The target is a helix-turn-helix domain-containing protein from Brevundimonas sp.: MHFRPAANDVLVAEDLAFVQWFGVSAGRARVLSMLWRAQGEIVSASCFGLSRRSVYVYVSELRMALDPGAIHTRSKSGYALTQSGLDECRAALGAMHRWWSSEAAESRSLAA

The starting binder is a 112-residue nanobody: EVQLVESGGGLVQAGGSLRLSCVASGITLSGHRVAWYRQPPGNERDWVATILNDLTAYADSVKGRFTVSRDNAKNTLYLQMNSLEPEDTATYYCWDYNAQIWGQGTLVTVSS

This is the structural model for those sequences.
């Protein structure tokens, strides 16, 4: 799996936060990040760069990591985060950012 | 037998406080990602708050008013609810992401 961290540092950070908070693989975190960036709008299954079967499996696992109601399936093979799913993702990003900031501050204190 | 059992719900006036408990049996909550959800009458279940080790996350609508905590010795998840509003009226459920189980729910009614 290949990411473009230098060109999309925010996307890389989002993926890592979702990996750490939700306990999902990087591939599944990428799918979640794309749904998150769409802010509740429908994302076509073809937009993920995966086979339709892989997208179906990834979304099923994301529903287990968030909850069954966090991601809606649309009749045109598209997916969207619900408002509850958006809230959960926003909170996860905030919590992980706070954790990373706290870890950095603690490391500087120990080095002193 | 694996169970999550919520309690502490009831009728409370707006501006009041209430503490919910979720007691786990058959599983250990320590180290698990565990959350509170709520389902307002006639609506879908919404995420409220999550705890993962020492990290907590809250939906924007409850941030600053609700506090999630865990007592590992009692295998119990808590939700302290302050400054309650009528919009907080719902059945509150605990959810263990690792075990993939819901509690049965406890009803909270906030009167104006």
């Amino acid at each position: 799996m290949h990411f473009r961290p230098a060109a999309n540092d925010v996307l890389v950070a989002e993926d890592l936060a979702f990996v750490q908070w939700f306990g999902v693989s990087a591939g599944r975190a990428r799918v979640l990040s794309m749904l998150w960036r769409a802010q509740g709008e429908i994302v076509s299954a073809s937009c993920f760069g995966l086979s339709r079967r892989s997208v179906y499996v990834y979304v099923s696992e994301l529903r287990m990591a968030l909850d069954p109601g966090a991601i809606h399936t649309r009749s045109k093979s598209g997916y969207a985060l619900t408002q509850s799913g958006l809230d959960e993702c926003r909170a996860a990003l905030g919590a992980m950012h706070r954790w990373w900031s706290s870890e950095a501050a603690e490391s500087r204190s120990l080095a002193a | 037998e694996v169970q999550l059992v919520e309690s502490g719900g009831g009728l409370v006036q707006a501006g009041g406080s209430l503490r919910l408990s979720c007691v786990a049996s058959g599983i250990t909550l320590s180290g698990h990602r565990v959350a509170w959800y709520r389902q307002p009458p006639g609506n879908e279940r919404d995420w409220v708050a999550t705890i993962l080790n020492d990290l907590t996350a809250y939906a924007d609508s409850v941030k600053g008013r609700f506090t999630v905590s865990r007592d590992n010795a009692k295998n119990t998840l808590y939700l302290q609810m302050n400054s309650l509003e009528p919009e907080d009226t719902a059945t509150y459920y605990c959810w263990d992401y690792n075990a993939q189980i819901w509690g049965q729910g406890t009803l909270v009614t906030v009167s104006s």

The site is mostly helical. The target's Trp21 and Phe22 form a hydrophobic patch that continues through Ala91 and Trp99. Beside it, the stretch from Met64 to Asp67 offers backbone hydrogen bonds near acidic Glu88. The binder covers Trp21 with CDR2, reaches the neighbouring backbone with Arg33 of CDR1, and lays CDR3 against the Met64 stretch, with framework Tyr37, Trp47 and Asp60 also taking part. Numbering is sequential along each chain and follows no antibody scheme. Every structure and outcome here comes from computation rather than experiment.

Trial 1 combines D54G in CDR2 with N98D in CDR3, and predicted binding is worse than that of the starting design. Neither position holds a steady contact with the target before or after, so the contacts do not explain the loss.

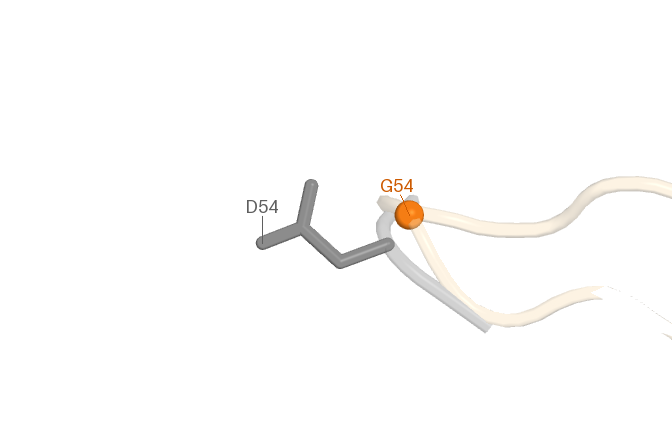
D54G, with the old side chain in gray and the new in orange; target residues, blue in close-ups, are too distant to appear here. These views use one predicted model apiece and draw its polar contacts as dashes; a bond that most other predictions lack is treated as absent in the text.

In trial 2, the L52V and Y97D variant is predicted to bind worse. In CDR2, Val52 still rests against the target's Trp21. In CDR3, Tyr97 lies on the target's Ala65 and Leu66 and hydrogen-bonds to Glu88, whereas aspartate only grazes Met64 and Ala65. A short acid probably suits the surroundings of Glu88 poorly, though the smaller valine may also cost something.

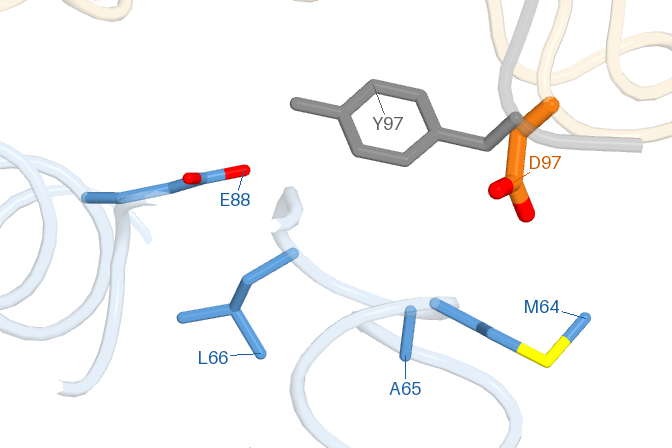
Y97D beside the target's Met64, Ala65, Leu66 and Glu88.

Trial 3 makes mutant Y97R, and computed binding is enhanced. Arginine gives up the tyrosine's contacts with the target's Leu66 and Glu88, stays against Ala65, and hydrogen-bonds to the backbone of Phe22 and Gly23. The binder's Arg33 also gains a salt bridge to Glu88, and its Trp102 meets the target's Asp67. A long, positive donor seems well matched to this acidic, carbonyl-rich region. Y97R is carried forward.

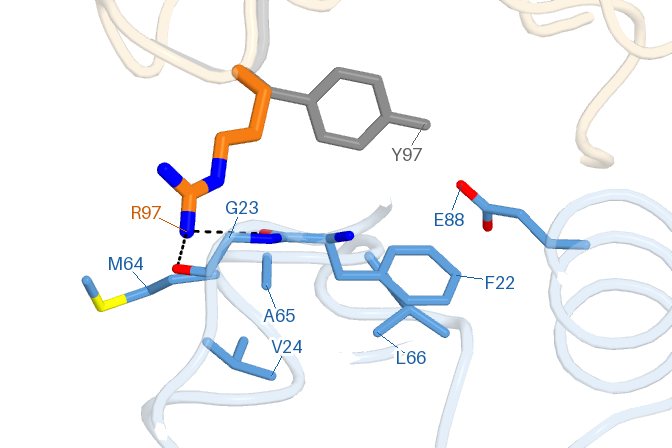
Y97R among the target's Phe22, Gly23, Ala65, Leu66 and Glu88.

The verdict on trial 4, R33G with Q100G, is reduced predicted binding. The binder's Arg33 lies against the target's Trp21 and Phe22, bonds to the backbone of Trp21 and Ala65, and pairs with Glu88. Gln100 in CDR3 touches the target's Met64 and bonds to its backbone. Neither glycine keeps a steady contact, so either loss could be responsible.

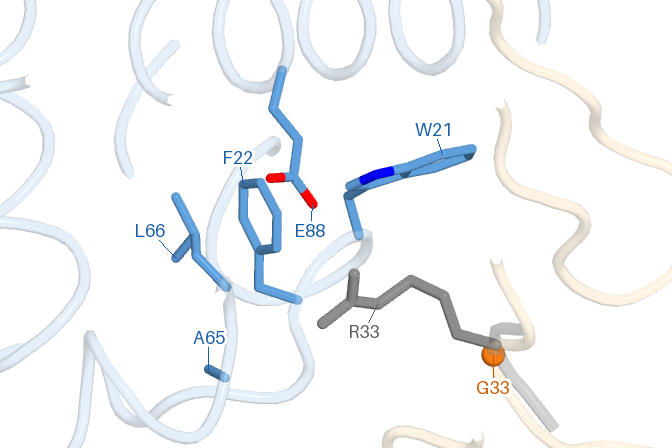
R33G with the target's Trp21, Phe22, Ala65 and Glu88.

With Y58I and R97K in place in trial 5, modelled binding is stronger than for the running best. Lys97 trades the arginine's bonds for ones to the backbone of the target's Ala65 and Leu66, and takes over the Glu88 salt bridge. The binder's Arg33 shifts a backbone bond from Ala65 to the target's Gln20, and its Trp102 leaves Asp67. Position 58 only brushes the target's Ala91 either way, making lysine the likelier cause, though it is not isolated. Both substitutions are kept.

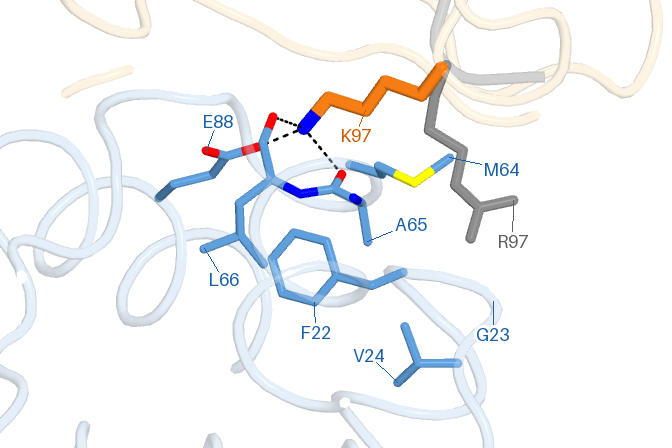
R97K with the target's Phe22, Gly23, Ala65, Leu66 and Glu88.

After L55Y in trial 6, predicted binding is worse than that of the running best. Leucine and tyrosine at this CDR2 position both sit against the target's Trp21 and Trp99. The larger ring finds no new partner, but the contacts give no clear reason for the decline.

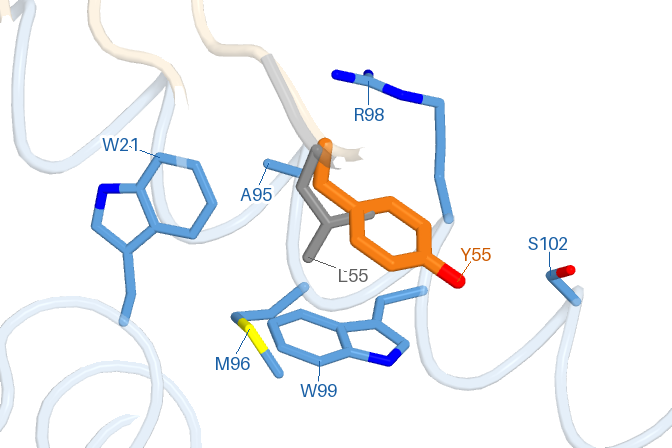
L55Y near the target's Trp21, Arg98, Trp99 and Ser102.

For the T50Y and L52H variant of trial 7, the interface is predicted to bind far worse. In CDR2, Tyr50 keeps the threonine's contact with the target's Trp21 and adds a bond to its backbone, but His52 loses the leucine's hold on that residue. Crowding at 50, polarity at 52, or both may outweigh the new bond.

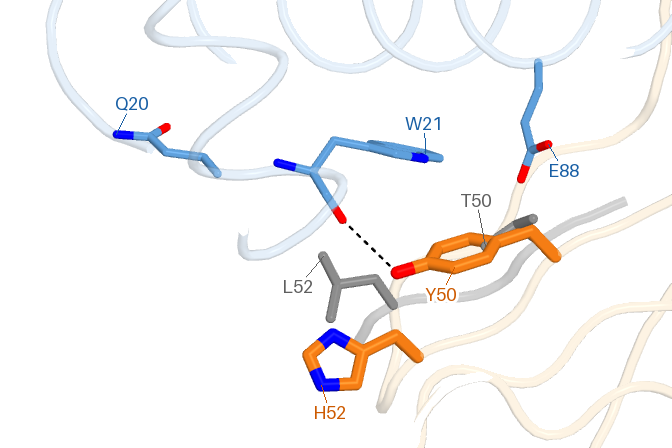
T50Y and L52H with the target's Gln20, Trp21 and Glu88.

Trial 8 brings R33E and K97W, and computed binding is greatly diminished. The variant cannot be placed reliably on the target, so its contacts are unknown. It loses two positive side chains that bond to target backbone, and gains an acid and a bulky ring near the target's Glu88, either of which could plausibly disrupt the fit.

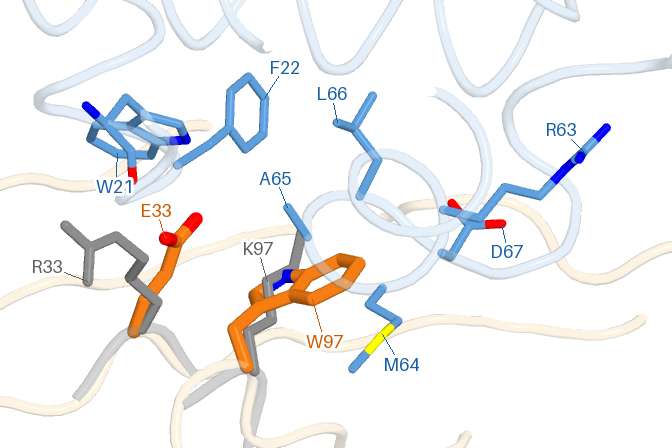
K97W and R33E, laid onto the earlier design's pose, near the target's Trp21, Phe22 and Arg63 to Asp67.

The verdict on A57V in trial 9 is reduced binding in the model. Ala57 of CDR2 nestles against the target's Trp21 and Ala91, and valine touches the same pair. My reading is that the space is too tight for a branched side chain.

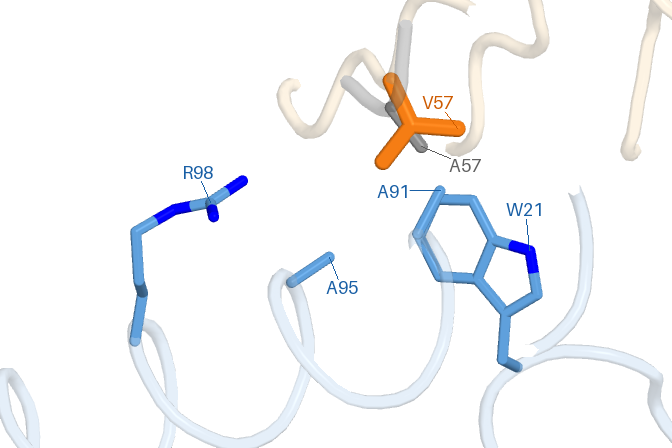
A57V with the target's Trp21, Ala91, Ala95 and Arg98.

With K97Y and Q100R in trial 10, binding is expected to be far weaker than for the running best. Tyr97 lies on the target's Ala65 and Leu66 and keeps the Leu66 backbone bond, but loses the Ala65 bond and the Glu88 salt bridge. Arg100 touches the target's Met64 without the glutamine's hydrogen bond. The binder's Asp60 also ends up near the target's Asp87, which may add repulsion.

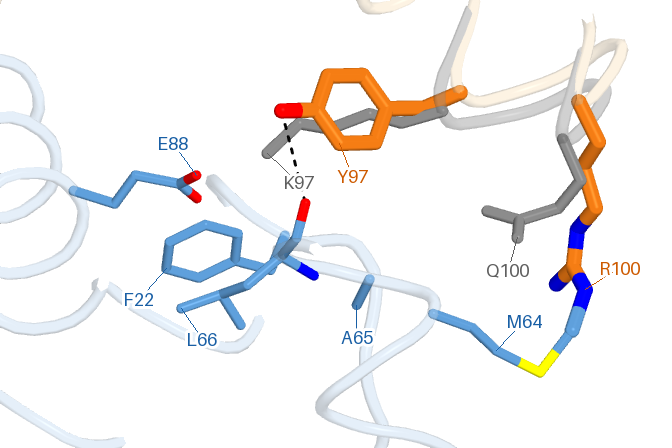
K97Y and Q100R beside the target's Met64, Ala65, Leu66 and Glu88.

Predicted binding after R33K and I58F, trial 11, is worse than that of the running best. Lys33 retains the backbone bond to the target's Trp21, but loses the one to Gln20 and the packing against Trp21 and Phe22. The binder's Leu52 also leaves Trp21, while its Phe58 remains marginal. Charge alone apparently cannot replace arginine's flat guanidinium group, although I58F may contribute.

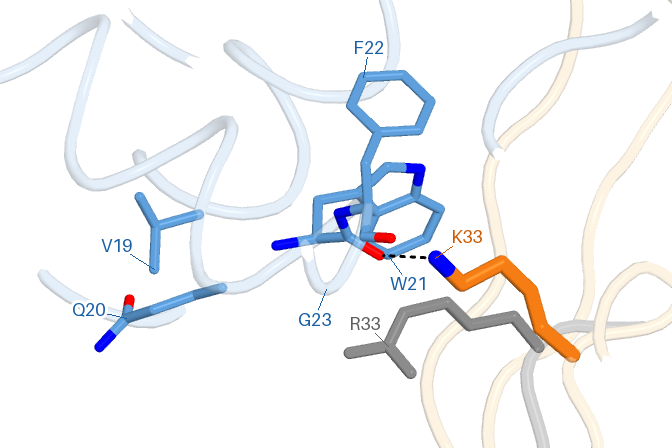
R33K with the target's Gln20, Trp21 and Phe22.

In trial 12, the K97I and Q100W variant is modelled as binding worse. Ile97 touches the target's Ala65 and Trp100 its Met64, but the hydrogen bonds from both positions are gone. The salt bridge to the target's Glu88 passes back to the binder's Arg33. Hydrophobic contact seems a poor exchange for polar bonds here.

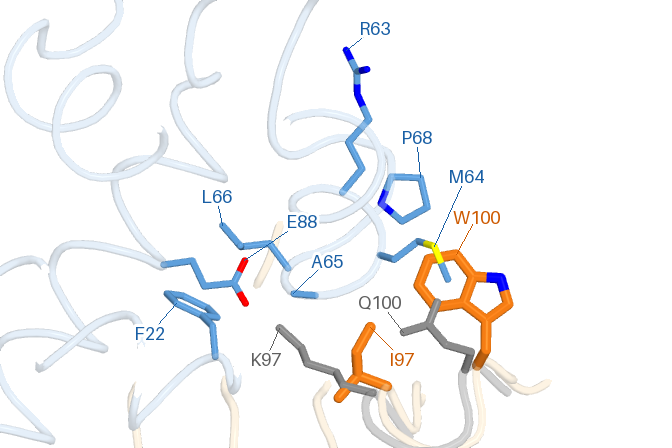
K97I and Q100W near the target's Met64, Ala65, Leu66 and Glu88.

Trial 13 makes mutant T50N, and predicted binding is sharply diminished. Asn50 still touches the target's Trp21 and even gains a hydrogen bond to Glu88, while the binder's Glu44 loses one to the target's His72. These changes hardly explain so large a drop; perhaps the amide fits poorly where the compact threonine sits.

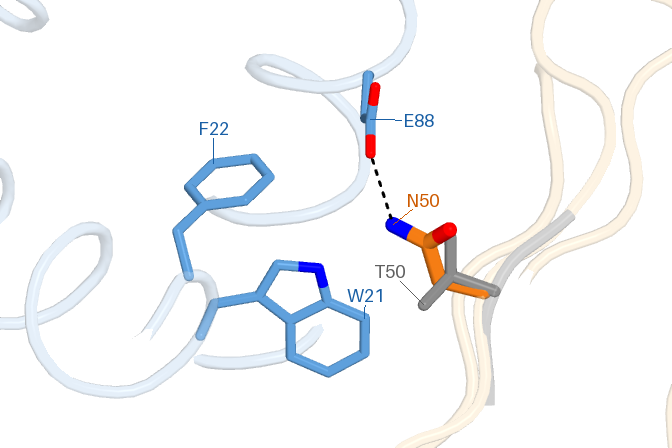
T50N with the target's Trp21, Phe22 and Glu88.

The verdict on trial 14, L55R with K97Q, is much reduced computed binding. Arg55 keeps the leucine's contacts with the target's Trp21 and Trp99, but brings charge to a hydrophobic patch. Gln97 touches the target's Ala65 and bonds to the Phe22 backbone, forfeiting the lysine's bonds and salt bridge. The binder's Glu44 again loses the target's His72. Either substitution could account for the drop.

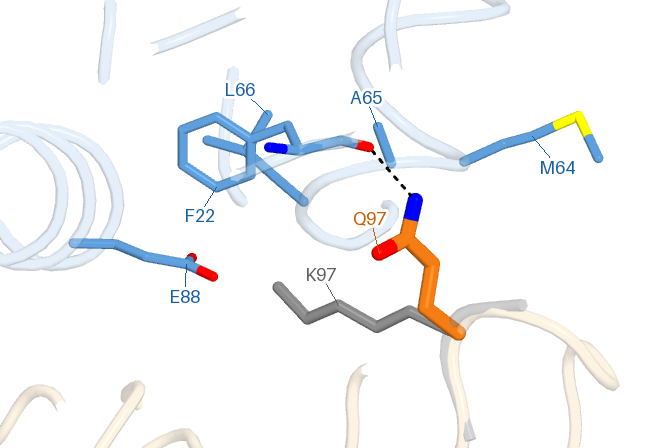
K97Q beside the target's Phe22, Ala65, Leu66 and Glu88.

With A57L in place in trial 15, predicted binding is far weaker than for the running best. The alanine's snug contact with the target's Trp21 and Ala91 gives way to a complex with no dependable arrangement. Since valine hurts and leucine hurts more, lack of room is the likely reason.

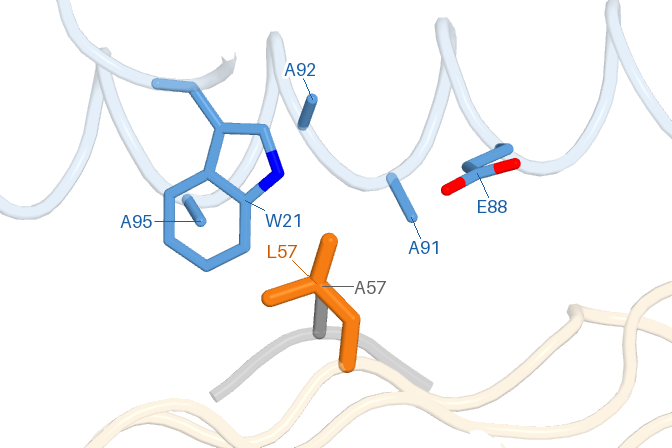
A57L with the target's Trp21, Glu88, Ala91 and Ala95.

After L55W and K97M in trial 16, modelled binding is far worse than that of the running best. Trp55 adds the target's Arg98 to the existing Trp21 and Trp99 contacts. Met97 has roughly lysine's reach but merely rests on the target's Ala65, without backbone bonds or a salt bridge. That loss probably matters, though bulk at 55 may too.

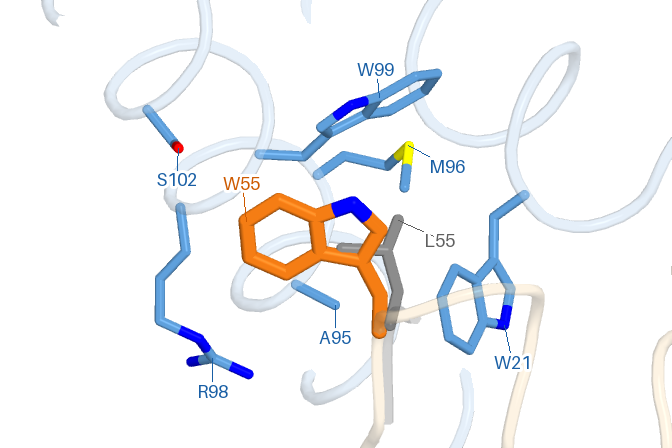
L55W near the target's Trp21, Arg98, Trp99 and Ser102.

For the K97Y variant of trial 17, the interface is predicted to bind worse. Tyrosine lies against the target's Ala65 and Leu66 instead of bonding to their backbone, and a neutral hydrogen bond to Glu88 replaces the salt bridge. This isolates the preference for lysine over tyrosine, and suggests that Q100R deepens the loss in trial 10.

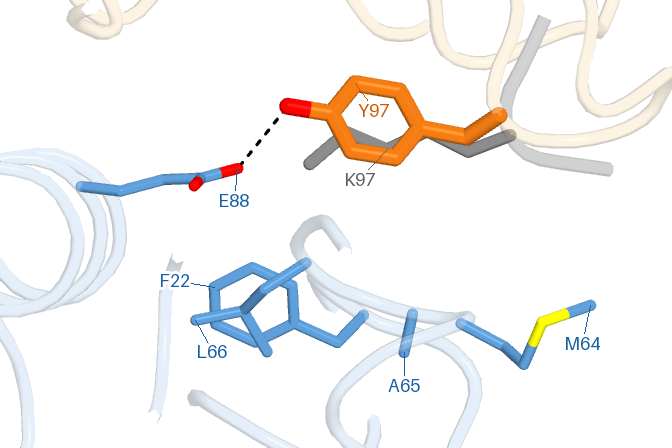
K97Y with the target's Ala65, Leu66 and Glu88.

Trial 18 pairs L52F with L55Y, and computed binding is enhanced. Phe52 spans the target's Trp21 and Trp99, where leucine reaches only Trp21. Tyr55 keeps both tryptophans and now touches and hydrogen-bonds to the target's Ser102. Because L55Y alone is unfavorable, Phe52 either supplies the gain or helps seat the tyrosine; no variant has L52F alone to settle which. Both substitutions are carried forward.

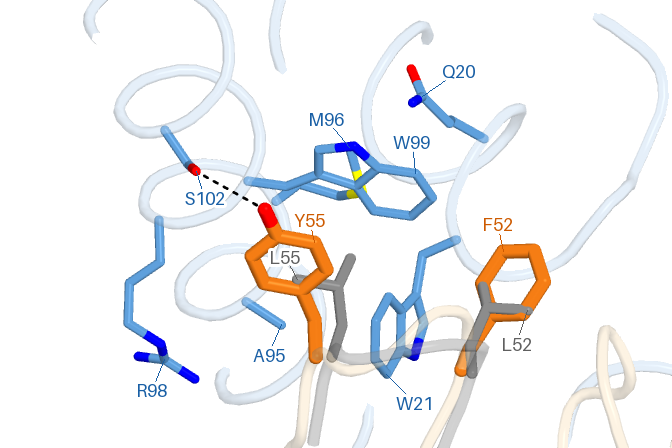
L55Y and L52F with the target's Trp21, Trp99 and Ser102.

The verdict on R33S with Y55Q, trial 19, is greatly reduced predicted binding. Ser33 only skims the target's Trp21, losing the arginine's backbone bonds and aromatic packing. Gln55 stays against the target's Trp21 and Trp99 but bonds to Arg98 instead of Ser102, and the binder's Phe52 loses Trp99. Both substitutions plausibly loosen the hold on the aromatic patch.

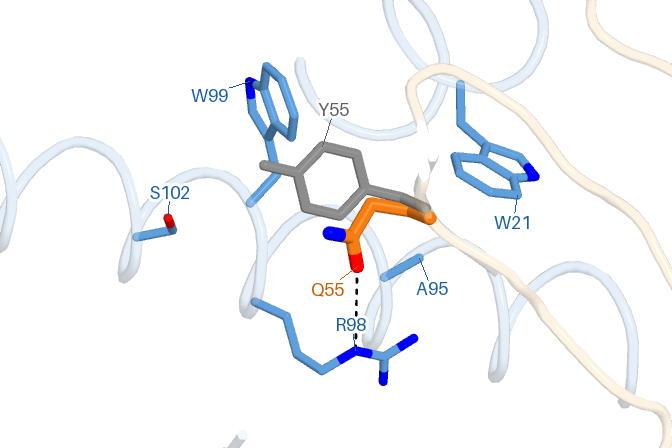
Y55Q near the target's Trp21, Arg98, Trp99 and Ser102.

The overall best is the design from trial 18, which differs from the start by L52F, L55Y, Y58I and Y97K. Its interface is confidently modelled, and its predicted binding is far better than the starting design's.

Its sequence is: EVQLVESGGGLVQAGGSLRLSCVASGITLSGHRVAWYRQPPGNERDWVATIFNDYTAIADSVKGRFTVSRDNAKNTLYLQMNSLEPEDTATYYCWDKNAQIWGQGTLVTVSS

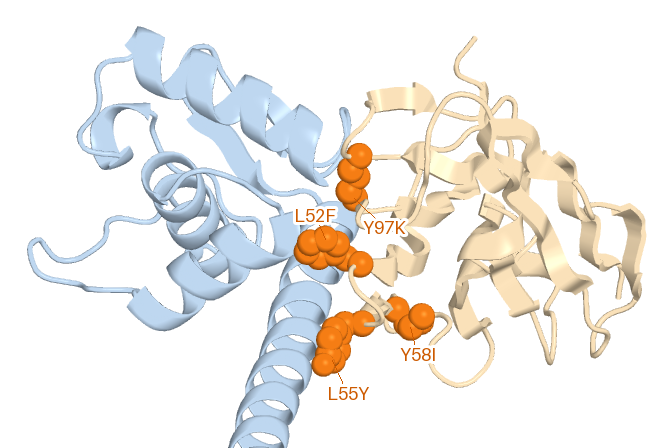
The whole final complex, with the target pale blue, the binder pale orange, and side chains that differ from the start as orange spheres.

Against this target, the predictions favor aromatic cover for the tryptophans and positive hydrogen-bond donors for the backbone and acid beside them. On the binder, that means Phe52 and Tyr55 together over the target's Trp21 and Trp99, arginine at 33 against Trp21 and Phe22, and lysine at 97 joining Glu88 to the backbone of Ala65 and Leu66. Glutamine at 100 appears worth keeping for its bond to the target's Met64, though it is never changed alone. The binder's Tyr37, Asp46, Trp47, Thr56 and Asp60 also make contacts but go untested, and its position 58 is peripheral.

The predictions also favor keeping the binder's Thr50 and Ala57, both small residues close against the target's Trp21. They argue against enlarging either, replacing Arg33, or putting a neutral or acidic side chain at 97. As both substitutions at 50 suggest, an extra hydrogen bond is no assurance of better predicted binding.